# Side-chain chemistry at the interface of a minibinder and an archaeal histone

The target is a histone from Archaea, with the sequence: MAIKKLKKETVQTEKKQTTPKKERKNLIIPESVAIRLFKVAGAPRVSKEARDALLNLIAKYGRDVAERAVKFSKHAKRQTITSEDIKLALE

The starting design is an 86-residue minibinder, with the sequence: SEDEEALAELERLDEEALELVDSPMGLFAFVMASTALGELRNMMRNASPEEKKSPEYQRRLRRIKSEIKVIKEFIKEVKEKKAANQ

Backbone model:
Amino acid sequence: MAIKKLKKETVQTEKKQTTPKKERKNLIIPESVAIRLFKVAGAPRVSKEARDALLNLIAKYGRDVAERAVKFSKHAKRQTITSEDIKLALE
Amino acid sequence: SEDEEALAELERLDEEALELVDSPMGLFAFVMASTALGELRNMMRNASPEEKKSPEYQRRLRRIKSEIKVIKEFIKEVKEKKAANQ
């Protein structure tokens, strides 16, 4: 019983909205996050390419952790993710 | 106002979480706080007083306040874990 049962029922032709719409489902992590993390690690100047690479890794990691945490909350029959769910997802 | 209070809280949490990024939950708290902070600043800068009364603005503000609660929980867990491991 797959979630894929939803099949992308043809969105009506109105999906075009502008770029921000497509990305509002994704984490839009500010570039300052990467700059500040590199600064704490001892690198005060960082290329845009390196910042983007780190942000992409953080986003992928967060998504994977969040997906695992959601499974734990559903198993416990809760609708709210708790910090315990995150702890379990990180083990 | 409510949005100004949320902004001040997010600014505080953002700085606090940056000190905890050596832990995965601290890193996530920092990312969440910085992201919500940017969103809230943008909302406050671009909205007229009438738009701030709109249901959409209020829904976004409620979501941000919920995120603040989650950020606080993450920070609490990191600090409790560090205290238990000293």

The site is largely helical and hydrophobic. On one side, target residues I29, V33, R36, L37 and V40 meet the binder's L18, V21, L27, F30 and V31. On the other, target residues Y61, G62, V65, I86, K87 and L90 meet the binder's P24, M25, F28 and F74. Salt bridges join binder D14 to target R36 and binder E77 to target K87.

All structures and effects on binding described here come from computation rather than experiment. Each trial applies an edit to the best design so far, called the incumbent.

## The target's P30 loop and I86

Trial 1 makes the edit G38H in binder helix 2, where glycine has no lasting contact with the target. Predicted binding improves over the starting design, and G38H is carried forward. The histidine packs against target P30, while binder T35 gains contacts with target I28 and P30. A side chain here probably extends the interface onto a loop that glycine cannot reach.

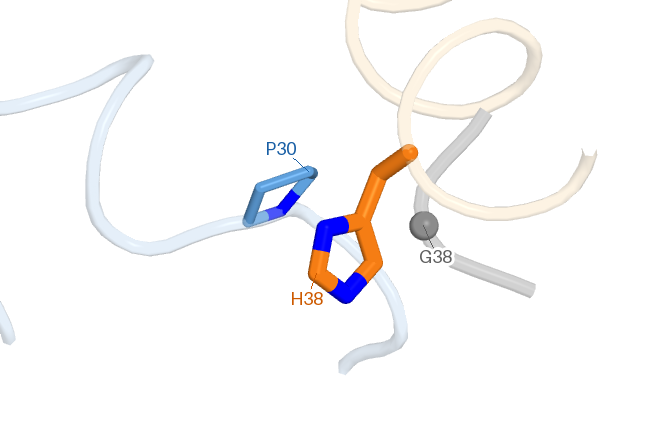
G38H beside target P30, with the old side chain in gray, the new one in orange and target residues in blue. Each close-up shows one of several predicted models, with close polar atoms joined by dashes; the text goes by what most predictions agree on, which may be fewer bonds.

Trial 2 introduces F74L in helix 4, replacing a phenylalanine that rests on target S83 and I86. The variant is predicted to be a stronger binder than the incumbent and takes its place. Leucine stays against I86, and the surrounding packing shifts: binder F28 reaches target I86 and binder V31 reaches target I58, while binder P24 draws back from target Y61 and L90, and F28 leaves Y61. The smaller side chain may let helix 2 settle more favorably.

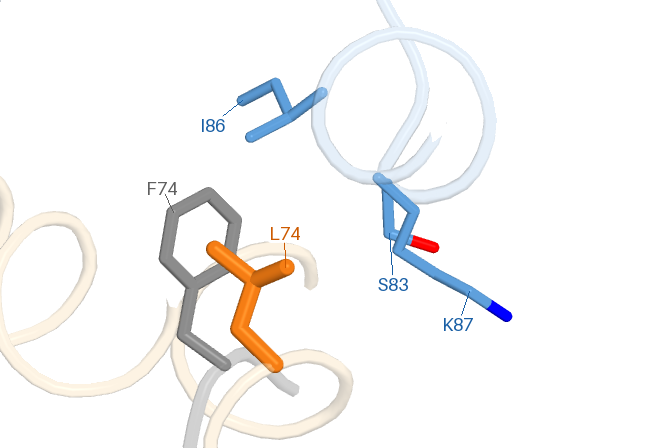
F74L with target S83, I86 and K87.

## The flanks at target V40 and K87

Trial 3 tests L18A in helix 1, where the incumbent's leucine lies against target V40. With this edit, binding is expected to weaken greatly, so L18 stays. Alanine loses V40 and only grazes target R36. Its methyl group is apparently too short to cover the hydrophobic surface that leucine buries.

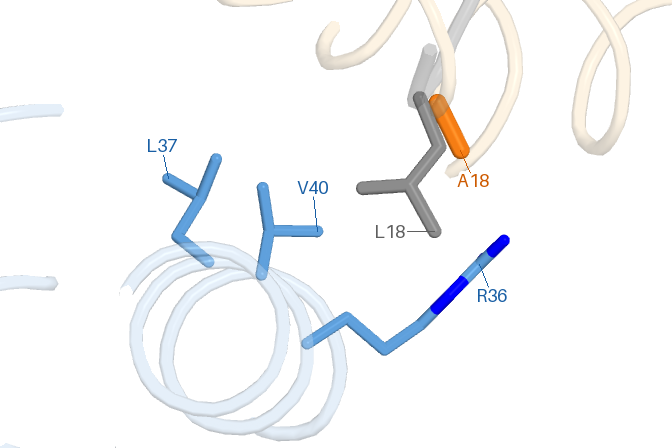
L18A with target R36, L37 and V40.

Trial 4, E77W, replaces a helix 4 glutamate that both packs against target K87 and forms a salt bridge with it. Predicted binding deteriorates relative to the incumbent, and the edit is dropped. Tryptophan still lies along K87 and also reaches target E91, but it carries no charge. The added packing seems not to repay the loss of the ion pair.

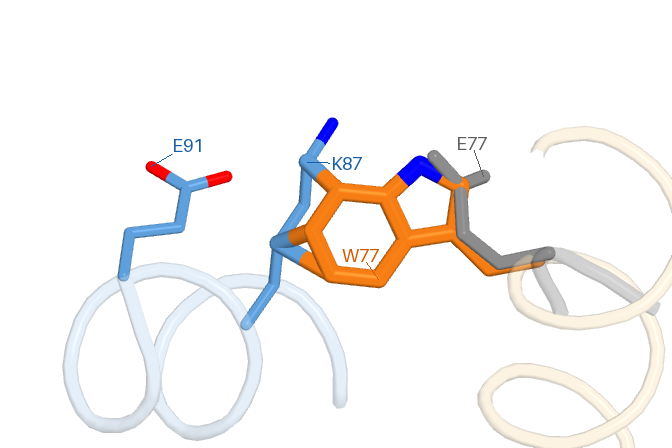
E77W with target K87 and E91.

## The hydrophobic surface around target Y61 and V65

Trial 5 makes the edit F28M in helix 2, where the phenylalanine now touches target V65, I86 and L90. The variant is computed to bind more strongly than the incumbent, and F28M joins G38H and F74L. Methionine keeps V65 and engages target Y61, giving up steady contact with I86 and L90. Its flexible, unbranched chain may follow this surface more comfortably than a rigid ring does.

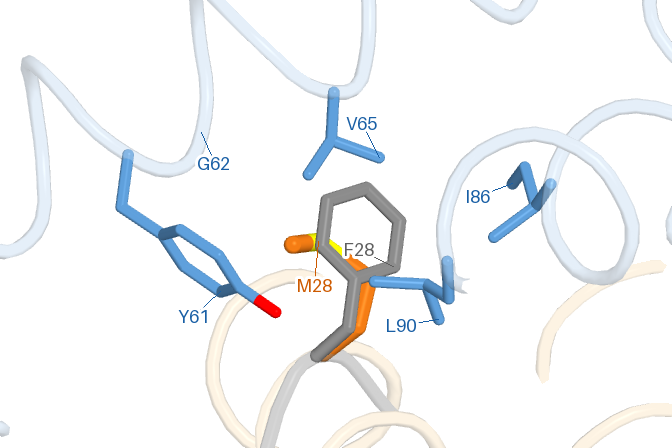
F28M with target Y61, G62, V65, I86 and L90.

## Binder helix 4 and target S83

Trial 6, E73D, shortens a glutamate that packs against target S83 and hydrogen-bonds to it. If the edit is introduced, modelled binding stays about the same, and E73 is retained. Aspartate preserves the packing without the hydrogen bond, and binder L18 picks up a contact with target R36. The bond may be worth little, as is common where water competes for polar groups.

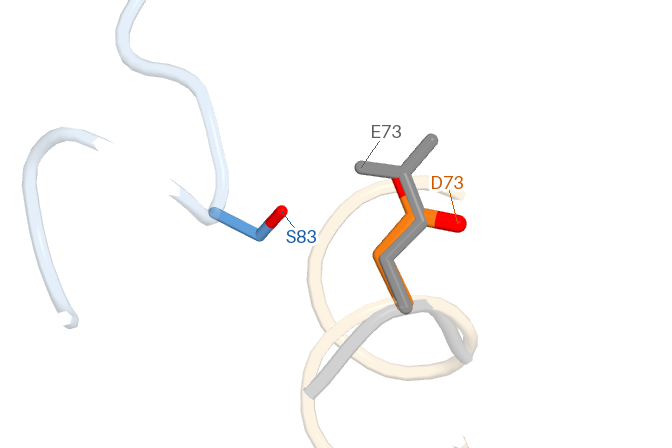
E73D with target S83.

Trial 7 places N85A near the binder's C-terminus, where the asparagine makes no persistent contact with the target. Predicted binding holds steady, and the incumbent stands. Alanine is equally out of contact, which probably explains the indifference.

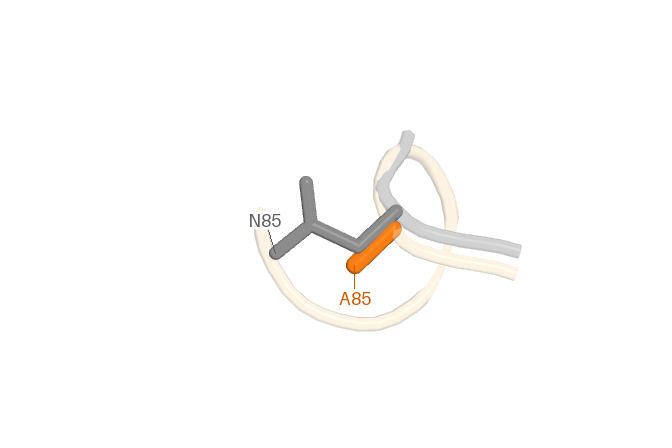
N85A, with no target residue near enough to be drawn.

Trial 8 tests V78A, at another helix 4 residue without a stable partner on the target. The variant is essentially no different from the incumbent in computed binding and is not adopted. Alanine also finds no partner, and any support that valine gives the binder's own fold appears to matter little to the interface.

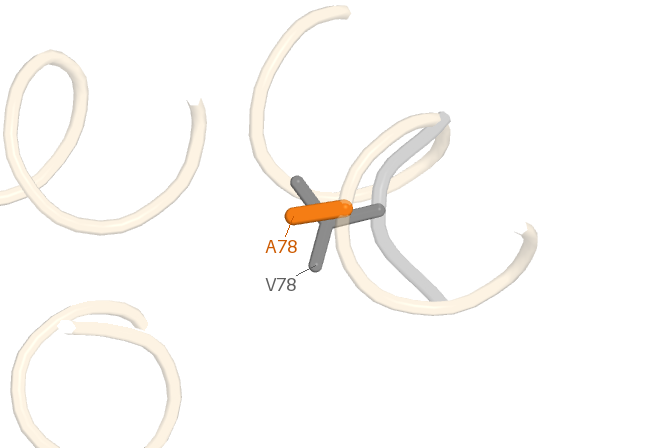
V78A, with no target residue within drawing range.

Trial 9, V70I, enlarges a valine that sits against target S83. With isoleucine in place, binding is expected to remain much the same, so V70 stays. The new residue touches the same serine, suggesting that its extra carbon finds little more to bury.

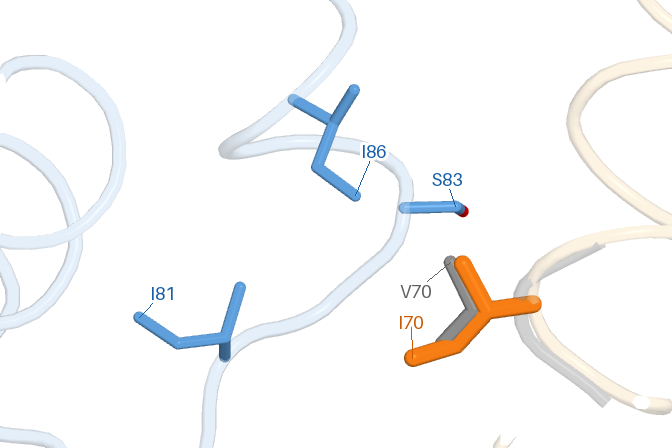
V70I with target I81, S83 and I86.

## Target I29, P30 and S83

Trial 10 applies H38N to the histidine that leans on target P30. Modelled binding holds level with the incumbent, which keeps H38. Asparagine packs against P30 as well. Together with trial 1, this suggests that the benefit comes from a side chain that reaches the proline, with no particular need for an imidazole ring.

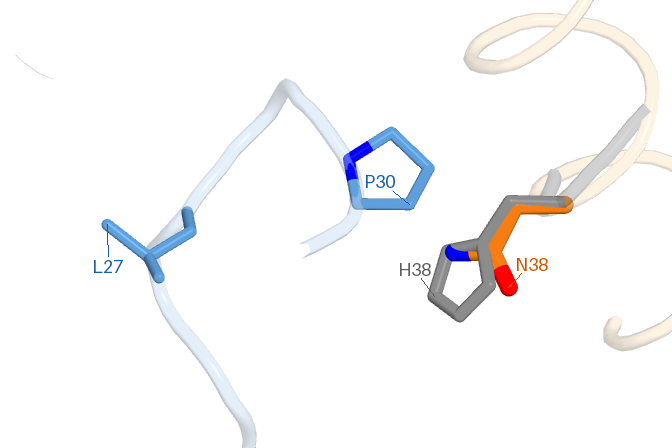
H38N with target L27 and P30.

Trial 11 makes the edit V31K in helix 2, where valine nestles against target I29 and I58. The variant is predicted to be a far weaker binder than the incumbent and is discarded. It cannot be placed reliably on the target, so its contacts are unknown. A plausible cause is the cost of forcing a long, charged side chain into a space lined by isoleucines.

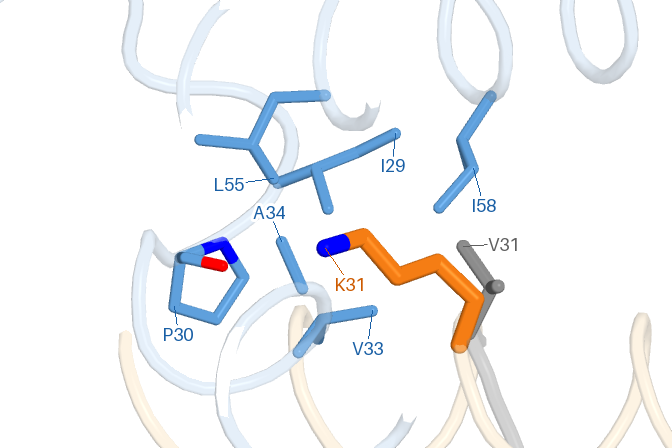
V31K laid onto the incumbent's pose, with target I29, P30, V33, A34, L55 and I58.

Trial 12, E73Q, returns to the glutamate that touches and hydrogen-bonds to target S83. If glutamine is introduced, predicted binding stays about the same, and the incumbent is unchanged. As with aspartate, the packing survives and the hydrogen bond does not. Neither that bond, the charge nor the exact length seems important at this position.

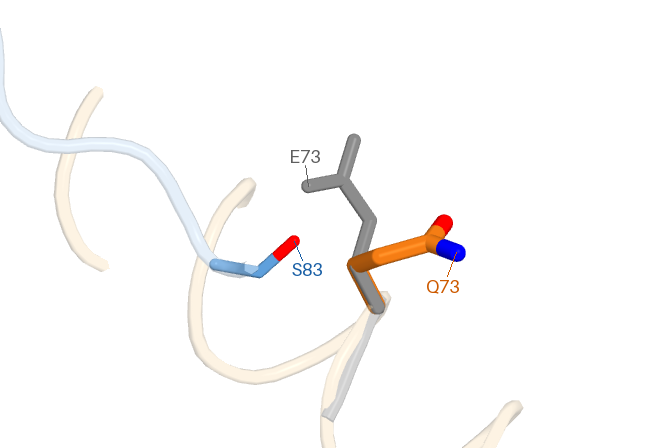
E73Q with target S83.

## The hydrophobic face of binder helix 2

Trial 13 tests M32V, replacing a methionine that contacts target I86. Computed binding deteriorates against the incumbent, so M32 remains. Valine makes no sustained contact with the target, although binder M28 gains one with target L90. The shorter side chain probably cannot span the distance to I86, and its β-branching is also less suited to a helix.

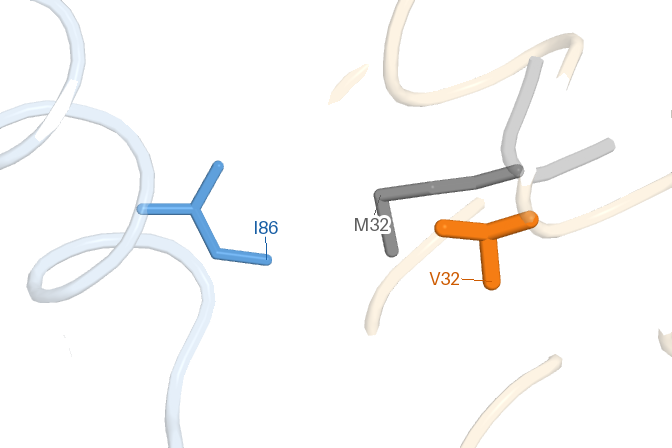
M32V with target I86.

Trial 14 introduces P24I at a proline that now only brushes target Y61 and L90. The variant is modelled as a much weaker binder than the incumbent and is set aside. Isoleucine does pack against Y61, but binder M28 trades target V65 for L90, and binder S34 loses a hydrogen bond to target R36. The added bulk, or the loss of proline's backbone constraint near the start of the helix, may displace contacts well beyond the edited site.

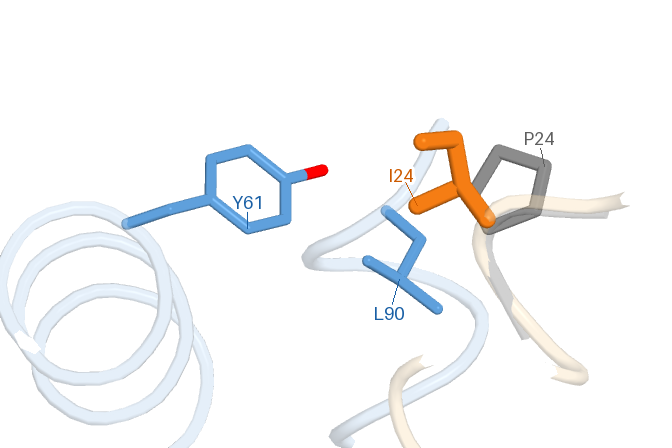
P24I with target Y61 and L90.

Trial 15, M28L, changes the methionine lying against target Y61 and V65. If leucine is introduced, binding is expected to weaken, and M28 is kept. Leucine makes only glancing contact with target V65, I86 and L90. Since both phenylalanine and leucine fare worse than methionine, hydrophobicity alone seems insufficient, and a slender, adaptable shape is the likelier requirement.

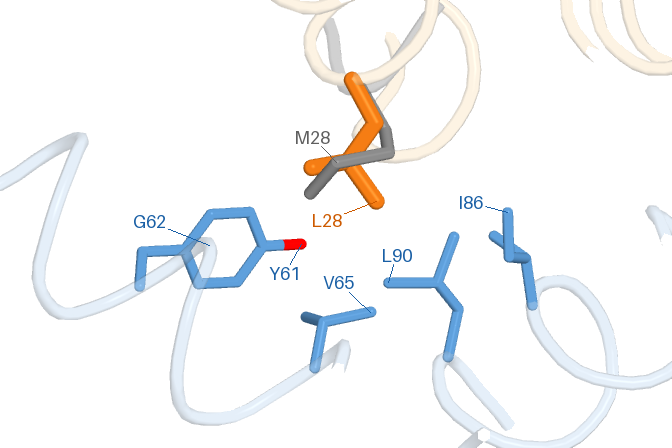
M28L with target Y61, G62, V65, I86 and L90.

Trial 16 makes the edit F30L, where the phenylalanine spans target V33, R36 and L37. Predicted binding falls below that of the incumbent, and the edit is not retained. Leucine holds only L37. Elsewhere, binder V31 loses target I58, while binder P24 gains target L90 and binder M28 gains target G62 and L90. The broad ring probably provides coverage that these new contacts cannot replace.

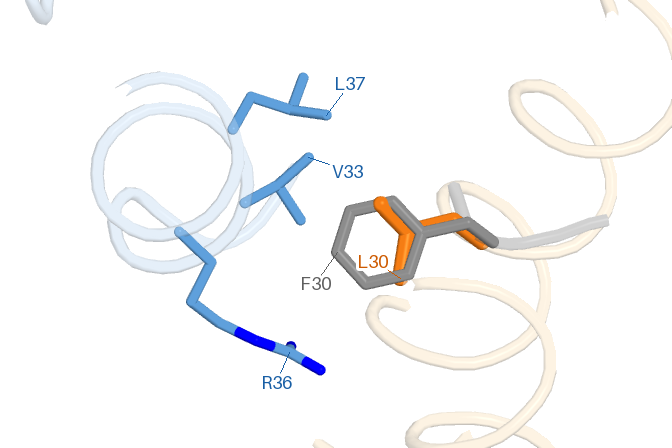
F30L with target V33, R36 and L37.

## The interface as a whole

The best design carries F28M, G38H and F74L. It is predicted to bind far better than the starting design, and its interface is modelled with confidence.

Its sequence is: SEDEEALAELERLDEEALELVDSPMGLMAFVMASTALHELRNMMRNASPEEKKSPEYQRRLRRIKSEIKVIKELIKEVKEKKAANQ

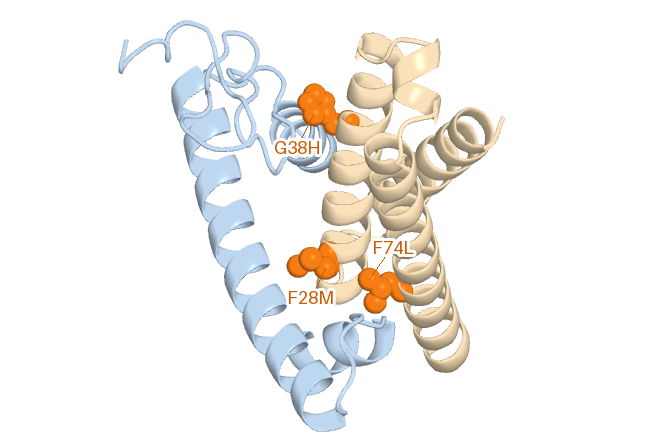
The final complex, with the target in pale blue, the binder in pale orange and the side chains changed by F28M, G38H and F74L as orange spheres.

The predictions favor a binder whose helix 2 presents a closely fitted hydrophobic face. This means a flexible methionine at 28 against target Y61 and V65, an aromatic ring at 30 across target V33, R36 and L37, a compact nonpolar residue at 31 against target I29 and I58, and a long one at 32 reaching target I86. Proline is preferred to isoleucine at 24, and either histidine or asparagine at 38 serves to meet target P30.

On the flanking helices, the predictions favor leucine at 18 against target V40, leucine over phenylalanine at 74 against target I86, and an acidic residue at 77 paired with target K87. Binder positions 70, 73, 78 and 85 tolerate the edits tried, without gain. The changes to avoid, on these predictions, are placing a charge at 31, shrinking the side chains at 18, 30 or 32, putting a branched or aromatic residue at 28, adding bulk at 24, and exchanging the salt bridge at 77 for aromatic packing.